The target is the UPF0122 protein SAMEA4364220_00652 from Negativicutes.

Target sequence: MLEKFLHMSALFDFYGPLLTDKQNRCLQMHLFEDFSLSEISAELGISRQAVYDMLKRSEQLMQQYEDKLGLAARSIKEKKELSSILNDLTQIEQEIHDDRLNNIIERISVLTSDSKEA

Starting nanobody (VHH), numbered sequentially along the chain: QVQLVESGGGLVQAGGSLRLSCAASGFTDDPYAMAWFRRAPGKEREFVAAIDWSGGSTYYADSVKGRFTISRDHAKNTVSLQMNSLRPEDTAVYYCAATTIFIHHISDKEEYAYWGQGTRVTVSA

Folding the sequences together gives this model.
């Protein structure tokens, strides 16, 4: 349950914009707003079967994109590596207190956080 | 075409046991979840048990906890429901259900797209 949700969330972060507006909205309601198929059906004015078919196709499309592009898997790997580097640099900075190192730490910190932050 | 075929229903005395099976065919992907629902005469379908296909986590309605066991066979794409200590109130048509998409309410019948024809279970006093 949780593992599949996290997987779909990661795919949606990268590939949601490549879906049609209806597919994107439908997935947003289902994944992040906790709407049931019946609730989405009522909100969008389409049958429950049409909601199911749209969600199924949207999941398949995103998985197909990930199978070819691997962006979600690569992002997870890169963030883990950068977080490890950040931890090492922070330890070194606590010993030498160099302003240039502080700047580098700050720049890496931005890369390991949500890219939508300002 | 996806097909779910239930088997194992029948007449059994109260306190007895019965094992239902559901064979799934025609899926291009592994199911996300499979479940059993039941409908007693004059009532709506109600949740009985479900299994998360990949993780193997099981879920049960309160009325059947400790008496029923759901299990899966990945190789045969089958799910089974072992029903022990049966009571007359367990009398119903039992339906197998499946979904191939993510769902967050595994006990909600509205989340399942594929359904079998049902198998009748009658528990006599």

Binding was never measured, and every structure and effect described here came from a model that predicts structures.

The first candidate carried D29->P + Y112->P, in the binder's CDR1 and CDR3. The starting design had no reliable pose, so neither old residue had assignable contacts. Predicted affinity was lower. The pose stayed uncertain, offering no explanation, and the starting design remained the running best.

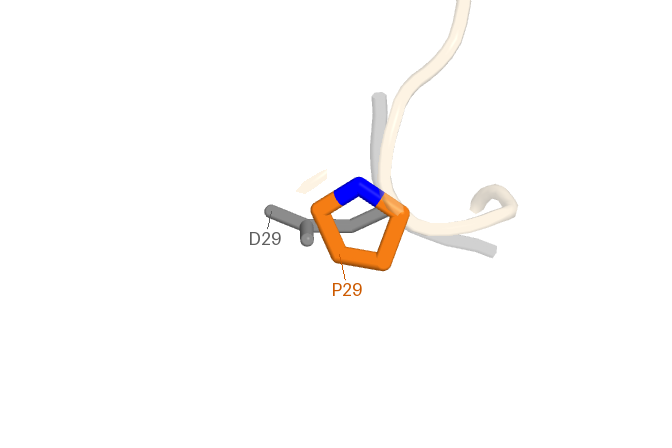
Binder mutation D29->P, with the old side chain gray and the new one orange; target residues are blue in close-ups, but none is near enough to draw here. Dashes in these pictures mark polar contacts in a single prediction; some don't hold up in repeat predictions, and the text doesn't count them.

Next came I101->F + H104->D, at CDR3 positions whose partners were likewise unknown. The pair was predicted to impair binding. Adding an aromatic ring and a negative charge did not settle the binder on the target.

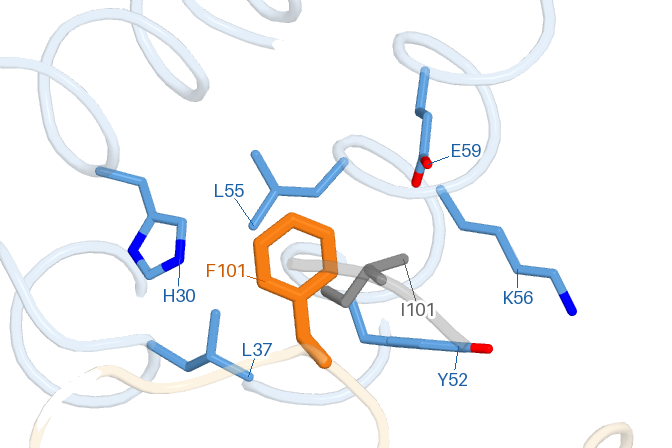
Binder mutation I101->F with target H30, L37, Y52, L55, K56 and E59.

The same positions were changed in I101->W + H104->M. This was expected to reduce affinity. The bulky indole and flexible methionine gave no trustworthy pose from which to read a cause.

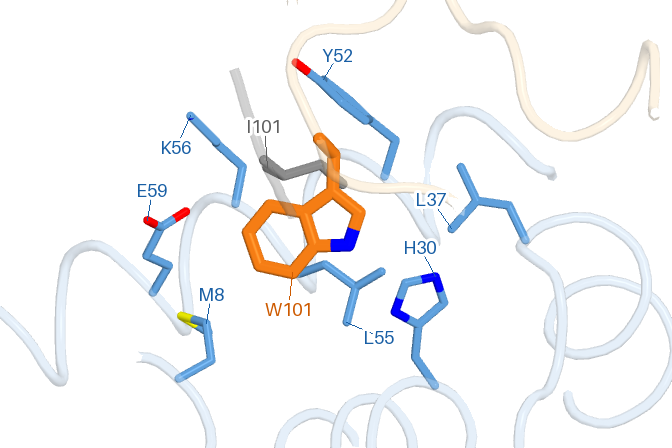
Binder mutation I101->W with target M8, H30, L37, Y52, L55, K56 and E59.

T99->W + E111->M replaced polar CDR3 residues, also without known contacts, with hydrophobic ones. Predicted affinity was lower than for the starting design, and the binder's placement remained unresolved.

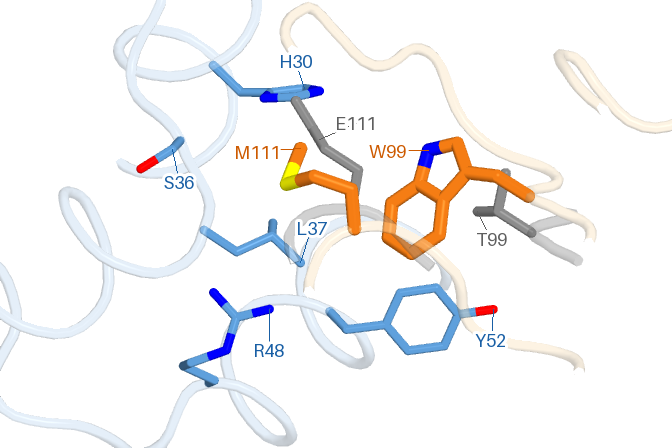
Binder mutations T99->W + E111->M with target H30, S36, L37, R48 and Y52.

E110->D shortened an acidic CDR3 side chain, as yet without defined partners, by one methylene. It was predicted to improve binding greatly and became the running best. The binder now had a credible pose. Its D110 formed a salt bridge and a backbone hydrogen bond with target R48, and hydrogen bonded to target S36 and S38 and the backbone of L37 and S38. Since the charge was unchanged, the likely reason was geometry: the shorter, less flexible aspartate could hold its carboxylate where these polar groups converge.

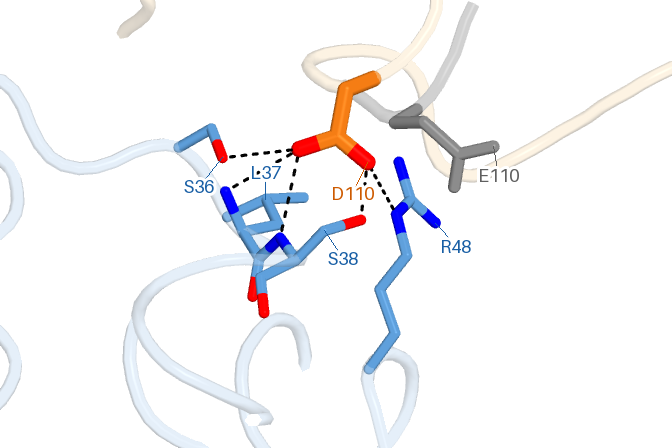
Binder mutation E110->D with target S36, L37, S38 and R48.

On that background came D29->F + H104->R. Binder D29 had grazed target Q60, while H104 lay against target F5 and hydrogen bonded to the backbone of H30 and L31. Predicted affinity was essentially unchanged, and the pair was not kept. F29 rested on Q60, and R104 retained the F5 and L31 contacts but lost the H30 bond. Small gains and losses may have cancelled.

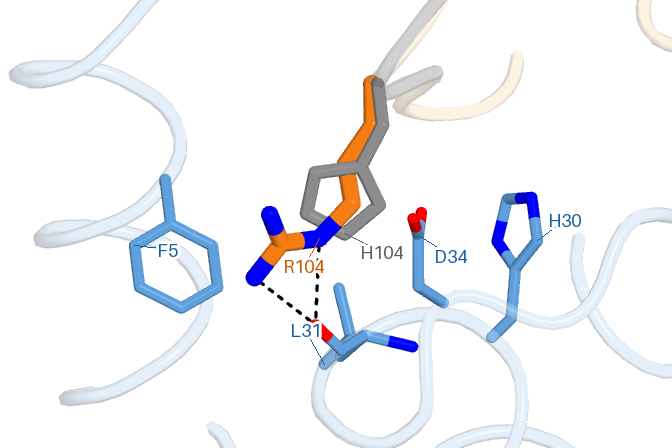
Binder mutation H104->R with target F5, H30, L31 and D34.

D52->W + I101->Y altered a CDR2 residue that brushed target M1 and a CDR3 residue nestled among target Y52, L55, K56 and E59. The combination was expected to reduce affinity sharply. No dependable pose remained. Tyrosine may have been too large for the space beside that target helix, although the new tryptophan could also have been responsible.

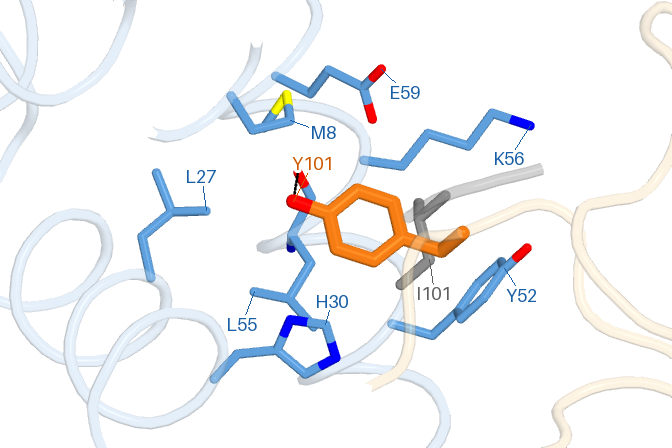
Binder mutation I101->Y with target M8, L27, H30, Y52, L55, K56 and E59.

The next candidate was I103->H + Y114->N, both in CDR3. Binder I103 had only skimmed target M1 and H30, whereas Y114 leaned on target Y52. Predicted affinity was lower. H103 made fuller contact with M1, but N114 scarcely reached Y52. Among other shifts, binder Y32 gained a hydrogen bond to target E59 and binder E111 lost its bond to H30. Lost aromatic packing may have outweighed the gains, but neither mutation was tested alone.

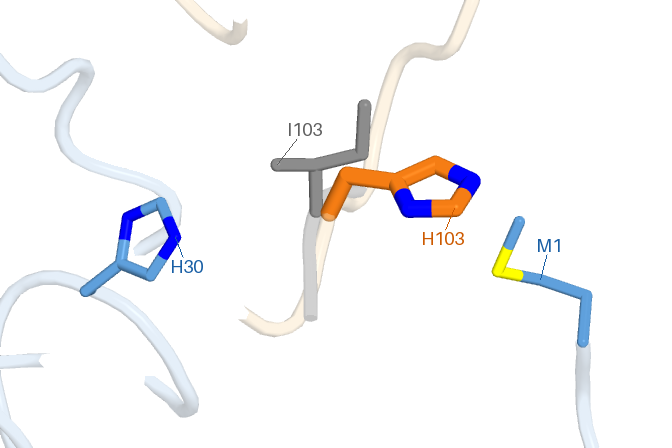
Binder mutation I103->H with target M1 and H30.

D52->P + Y112->W changed binder D52, at the fringe of target M1, and Y112, whose backbone hydrogen bonded to target R48. It was predicted to impair binding severely, and the binder could no longer be placed with confidence. Proline might have distorted CDR2, or tryptophan might have displaced the CDR3 backbone near R48.

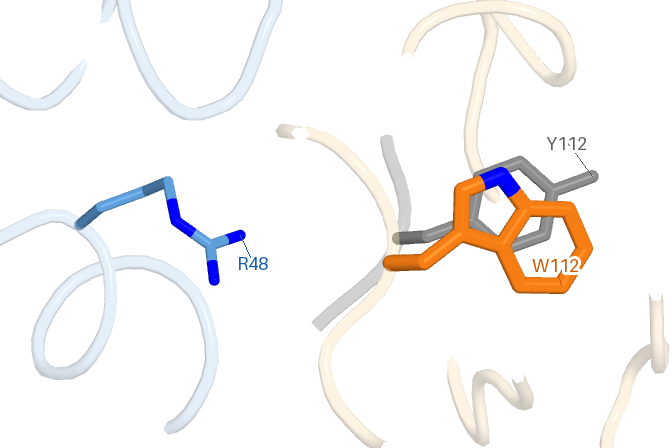
Binder mutation Y112->W with target R48.

I103->T + H104->R involved neighbours in CDR3: I103, in glancing contact with target M1 and H30, and H104, which met target F5 and the backbone of H30 and L31. The pair was expected to enhance affinity and joined D110 in the running best. T103 only brushed H30, and R104 kept the F5 and L31 contacts. Nearby, binder T99 gained a hydrogen bond to target Y52, binder I101 reached target L37, and the backbone of binder F102 bonded to H30, although D110 lost its bonds to the backbone of target L37 and S38. Because R104 had brought no net benefit alongside F29, the smaller threonine may have helped the loop settle, perhaps in concert with the arginine.

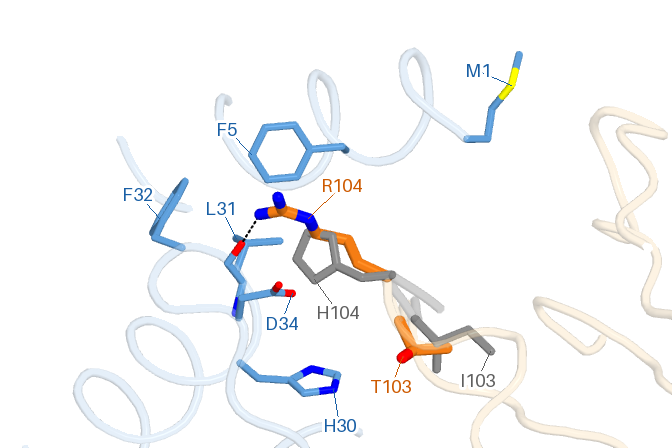
Binder mutations I103->T + H104->R with target M1, F5, H30, L31, F32 and D34.

I101->L + R104->H followed. Binder I101 had fitted against target L37, Y52, L55, K56 and E59, and R104 against F5 and the L31 backbone. Predicted affinity was lower. L101 no longer contacted L37 or E59, while H104 kept the arginine's partners and added target D34. Despite some gains elsewhere, binder F102 lost its contact with target M8 and its backbone bond to E59. Leucine's different branching may have fitted less well, but the reversion at 104 could have contributed.

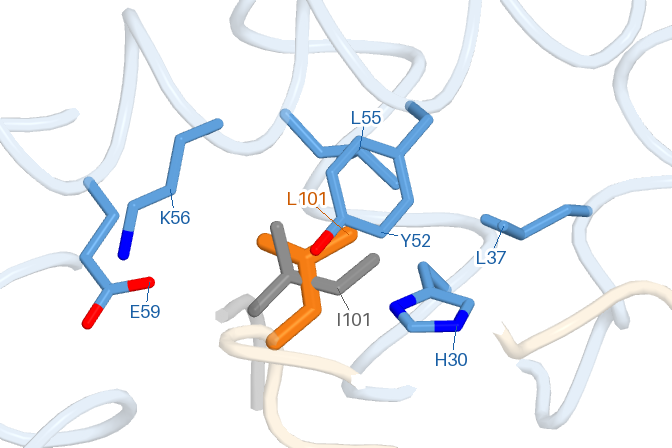
Binder mutation I101->L with target H30, L37, Y52, L55, K56 and E59.

F102->Y added a hydroxyl to a CDR3 ring that sat among target K4, F5, M8 and L31, with its backbone bonded to target H30 and E59. The mutation was predicted to impair binding. Y102 kept the same packing partners but lost the H30 bond. The hydroxyl was probably unwelcome in this largely nonpolar pocket.

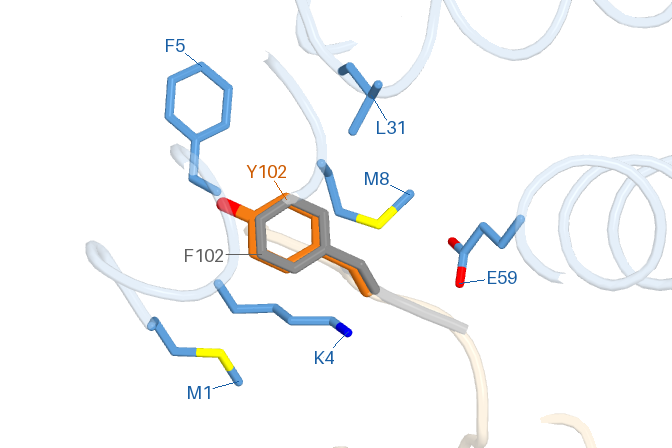
Binder mutation F102->Y with target M1, K4, F5, M8, L31 and E59.

F102->R exchanged the same ring, between target K4, F5, M8 and L31, for a long cationic side chain. Predicted affinity was far lower, and the pose became uncertain. Placing a positive charge among hydrophobic residues and beside K4 was likely costly, as was losing the ring.

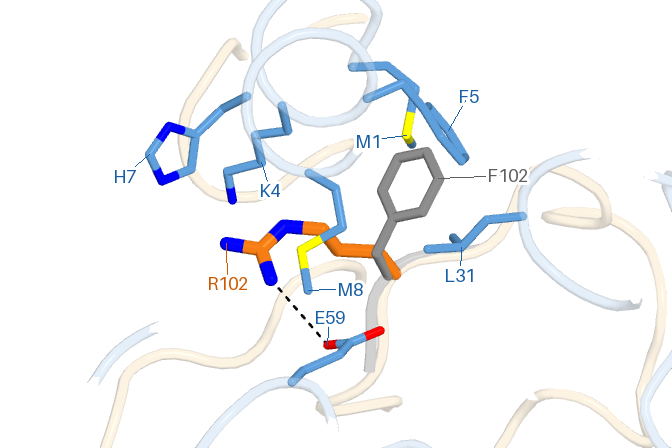
Binder mutation F102->R with target M1, K4, F5, H7, M8, L31 and E59.

I101->Q put an amide where the binder's isoleucine had met target L37, Y52, L55, K56 and E59. It was expected to reduce affinity greatly. No convincing pose survived. As a lone mutation, it showed that position 101 mattered in its own right, presumably because this surface called for a compact nonpolar side chain.

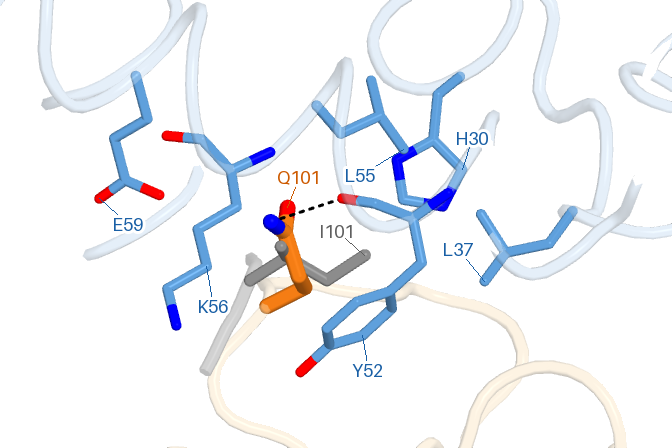
Binder mutation I101->Q with target H30, L37, Y52, L55, K56 and E59.

F102->H offered a smaller, polar ring in place of the one touching target K4, F5, M8 and L31. Predicted affinity was lower. Binder H102 kept the backbone bonds and gained a side-chain hydrogen bond to target E59, but lost contact with L31. Taken together, the substitutions at 102 suggested that an aromatic ring preserved the pose and that a nonpolar one suited the pocket best.

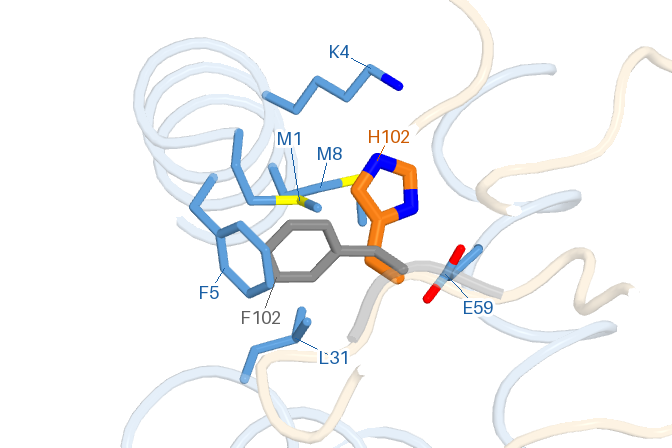
Binder mutation F102->H with target M1, K4, F5, M8, L31 and E59.

T100->E + H105->K introduced opposite charges into CDR3. Binder T100 had hydrogen bonded to target Y52 through both backbone and side chain, while H105 bonded to target D34 and lay against D34 and S36. The pair was predicted to improve binding and was carried into the running best. E100 retained the Y52 bonds and added packing and a salt bridge with target K56. K105 still touched D34 and bonded to its backbone, but lost the side-chain bond and the S36 contact. Binder D110 regained its bonds to the backbone of target L37 and S38, while binder T99 lost its bond to Y52. The new salt bridge was a plausible source of the gain, though the mutations were not separated.

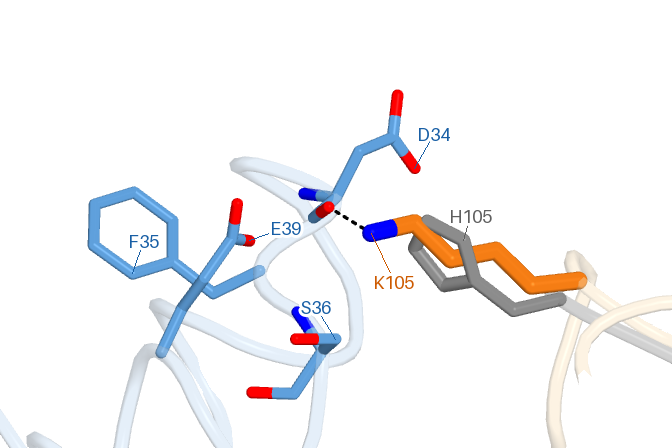
Binder mutation H105->K with target D34, F35, S36 and E39.

Y112->P changed the binder residue whose main chain hydrogen bonded to target R48. Predicted affinity was much lower, and the complex lost its well-defined arrangement. Proline lacks an amide hydrogen and restricts the backbone, so it may have disrupted this part of CDR3. The tyrosine ring may also have supported the loop's shape.

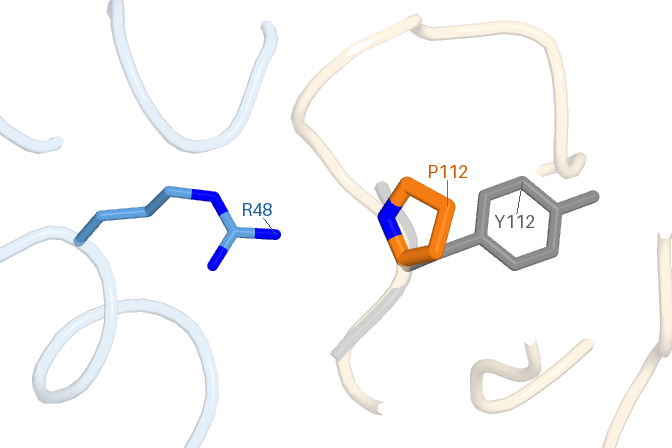
Binder mutation Y112->P with target R48.

T99->S + E100->T altered binder T99, which lightly touched target Y52, and E100, which bonded to Y52 and paired with target K56. This was expected to reduce affinity markedly. S99 still grazed Y52 and T100 kept the hydrogen bonds to it, but the packing and salt bridge with K56 disappeared. A new bond from binder D29 to target Q60 did not compensate. The result supported a role for the glutamate, although serine may also have loosened the loop.

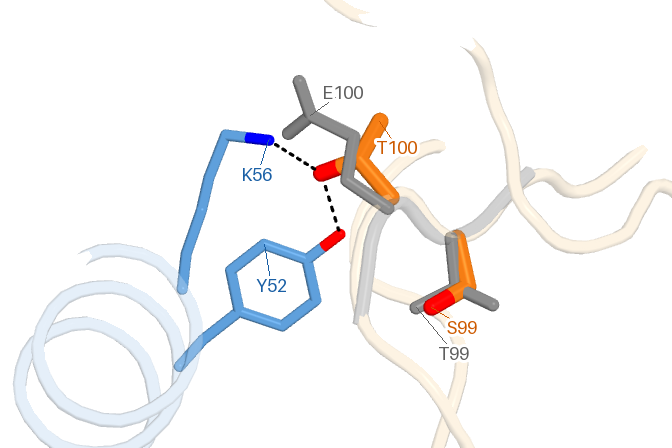
Binder mutations T99->S + E100->T with target Y52 and K56.

The best design overall carried T100->E + I103->T + H104->R + H105->K + E110->D. Its modelled interface was confident, and its predicted affinity was far higher than that of the starting design.

Final sequence: QVQLVESGGGLVQAGGSLRLSCAASGFTDDPYAMAWFRRAPGKEREFVAAIDWSGGSTYYADSVKGRFTISRDHAKNTVSLQMNSLRPEDTAVYYCAATEIFTRKISDKDEYAYWGQGTRVTVSA

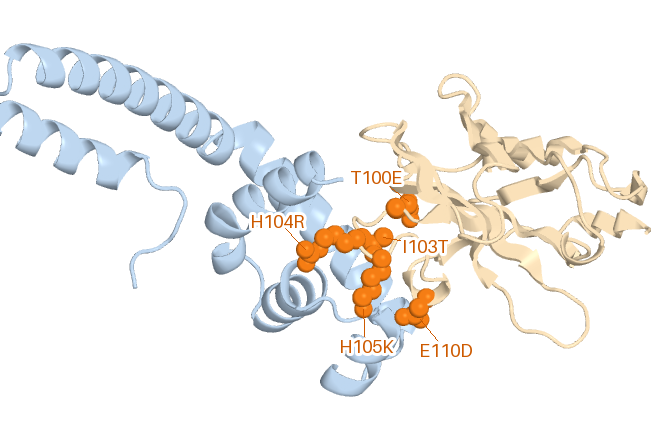
The whole final complex, with the target pale blue, the binder pale orange and the side chains that differ from the start as orange spheres.

Against this target, the predictions favored an interface carried by CDR3, with a hydrophobic centre and polar anchors. At the centre they preferred isoleucine at binder position 101, against target L37, Y52, L55 and K56, and phenylalanine at 102, among target M1, K4, F5, M8 and L31. The clearest anchor was the short aspartate at binder position 110, facing target S36, S38 and R48. Glutamate at binder position 100, within reach of target K56, also appeared useful. So did threonine at 103 and basic residues at 104 and 105 near target D34, with which R104 formed a salt bridge in the final model, although all of these were assessed only in pairs.

The predictions disfavored polar or charged replacements at binder positions 101 and 102, and proline at 112, where the backbone met target R48. With less certainty, because other mutations accompanied them, they also argued against leucine or aromatic residues at 101 and against replacing binder D52 or Y114.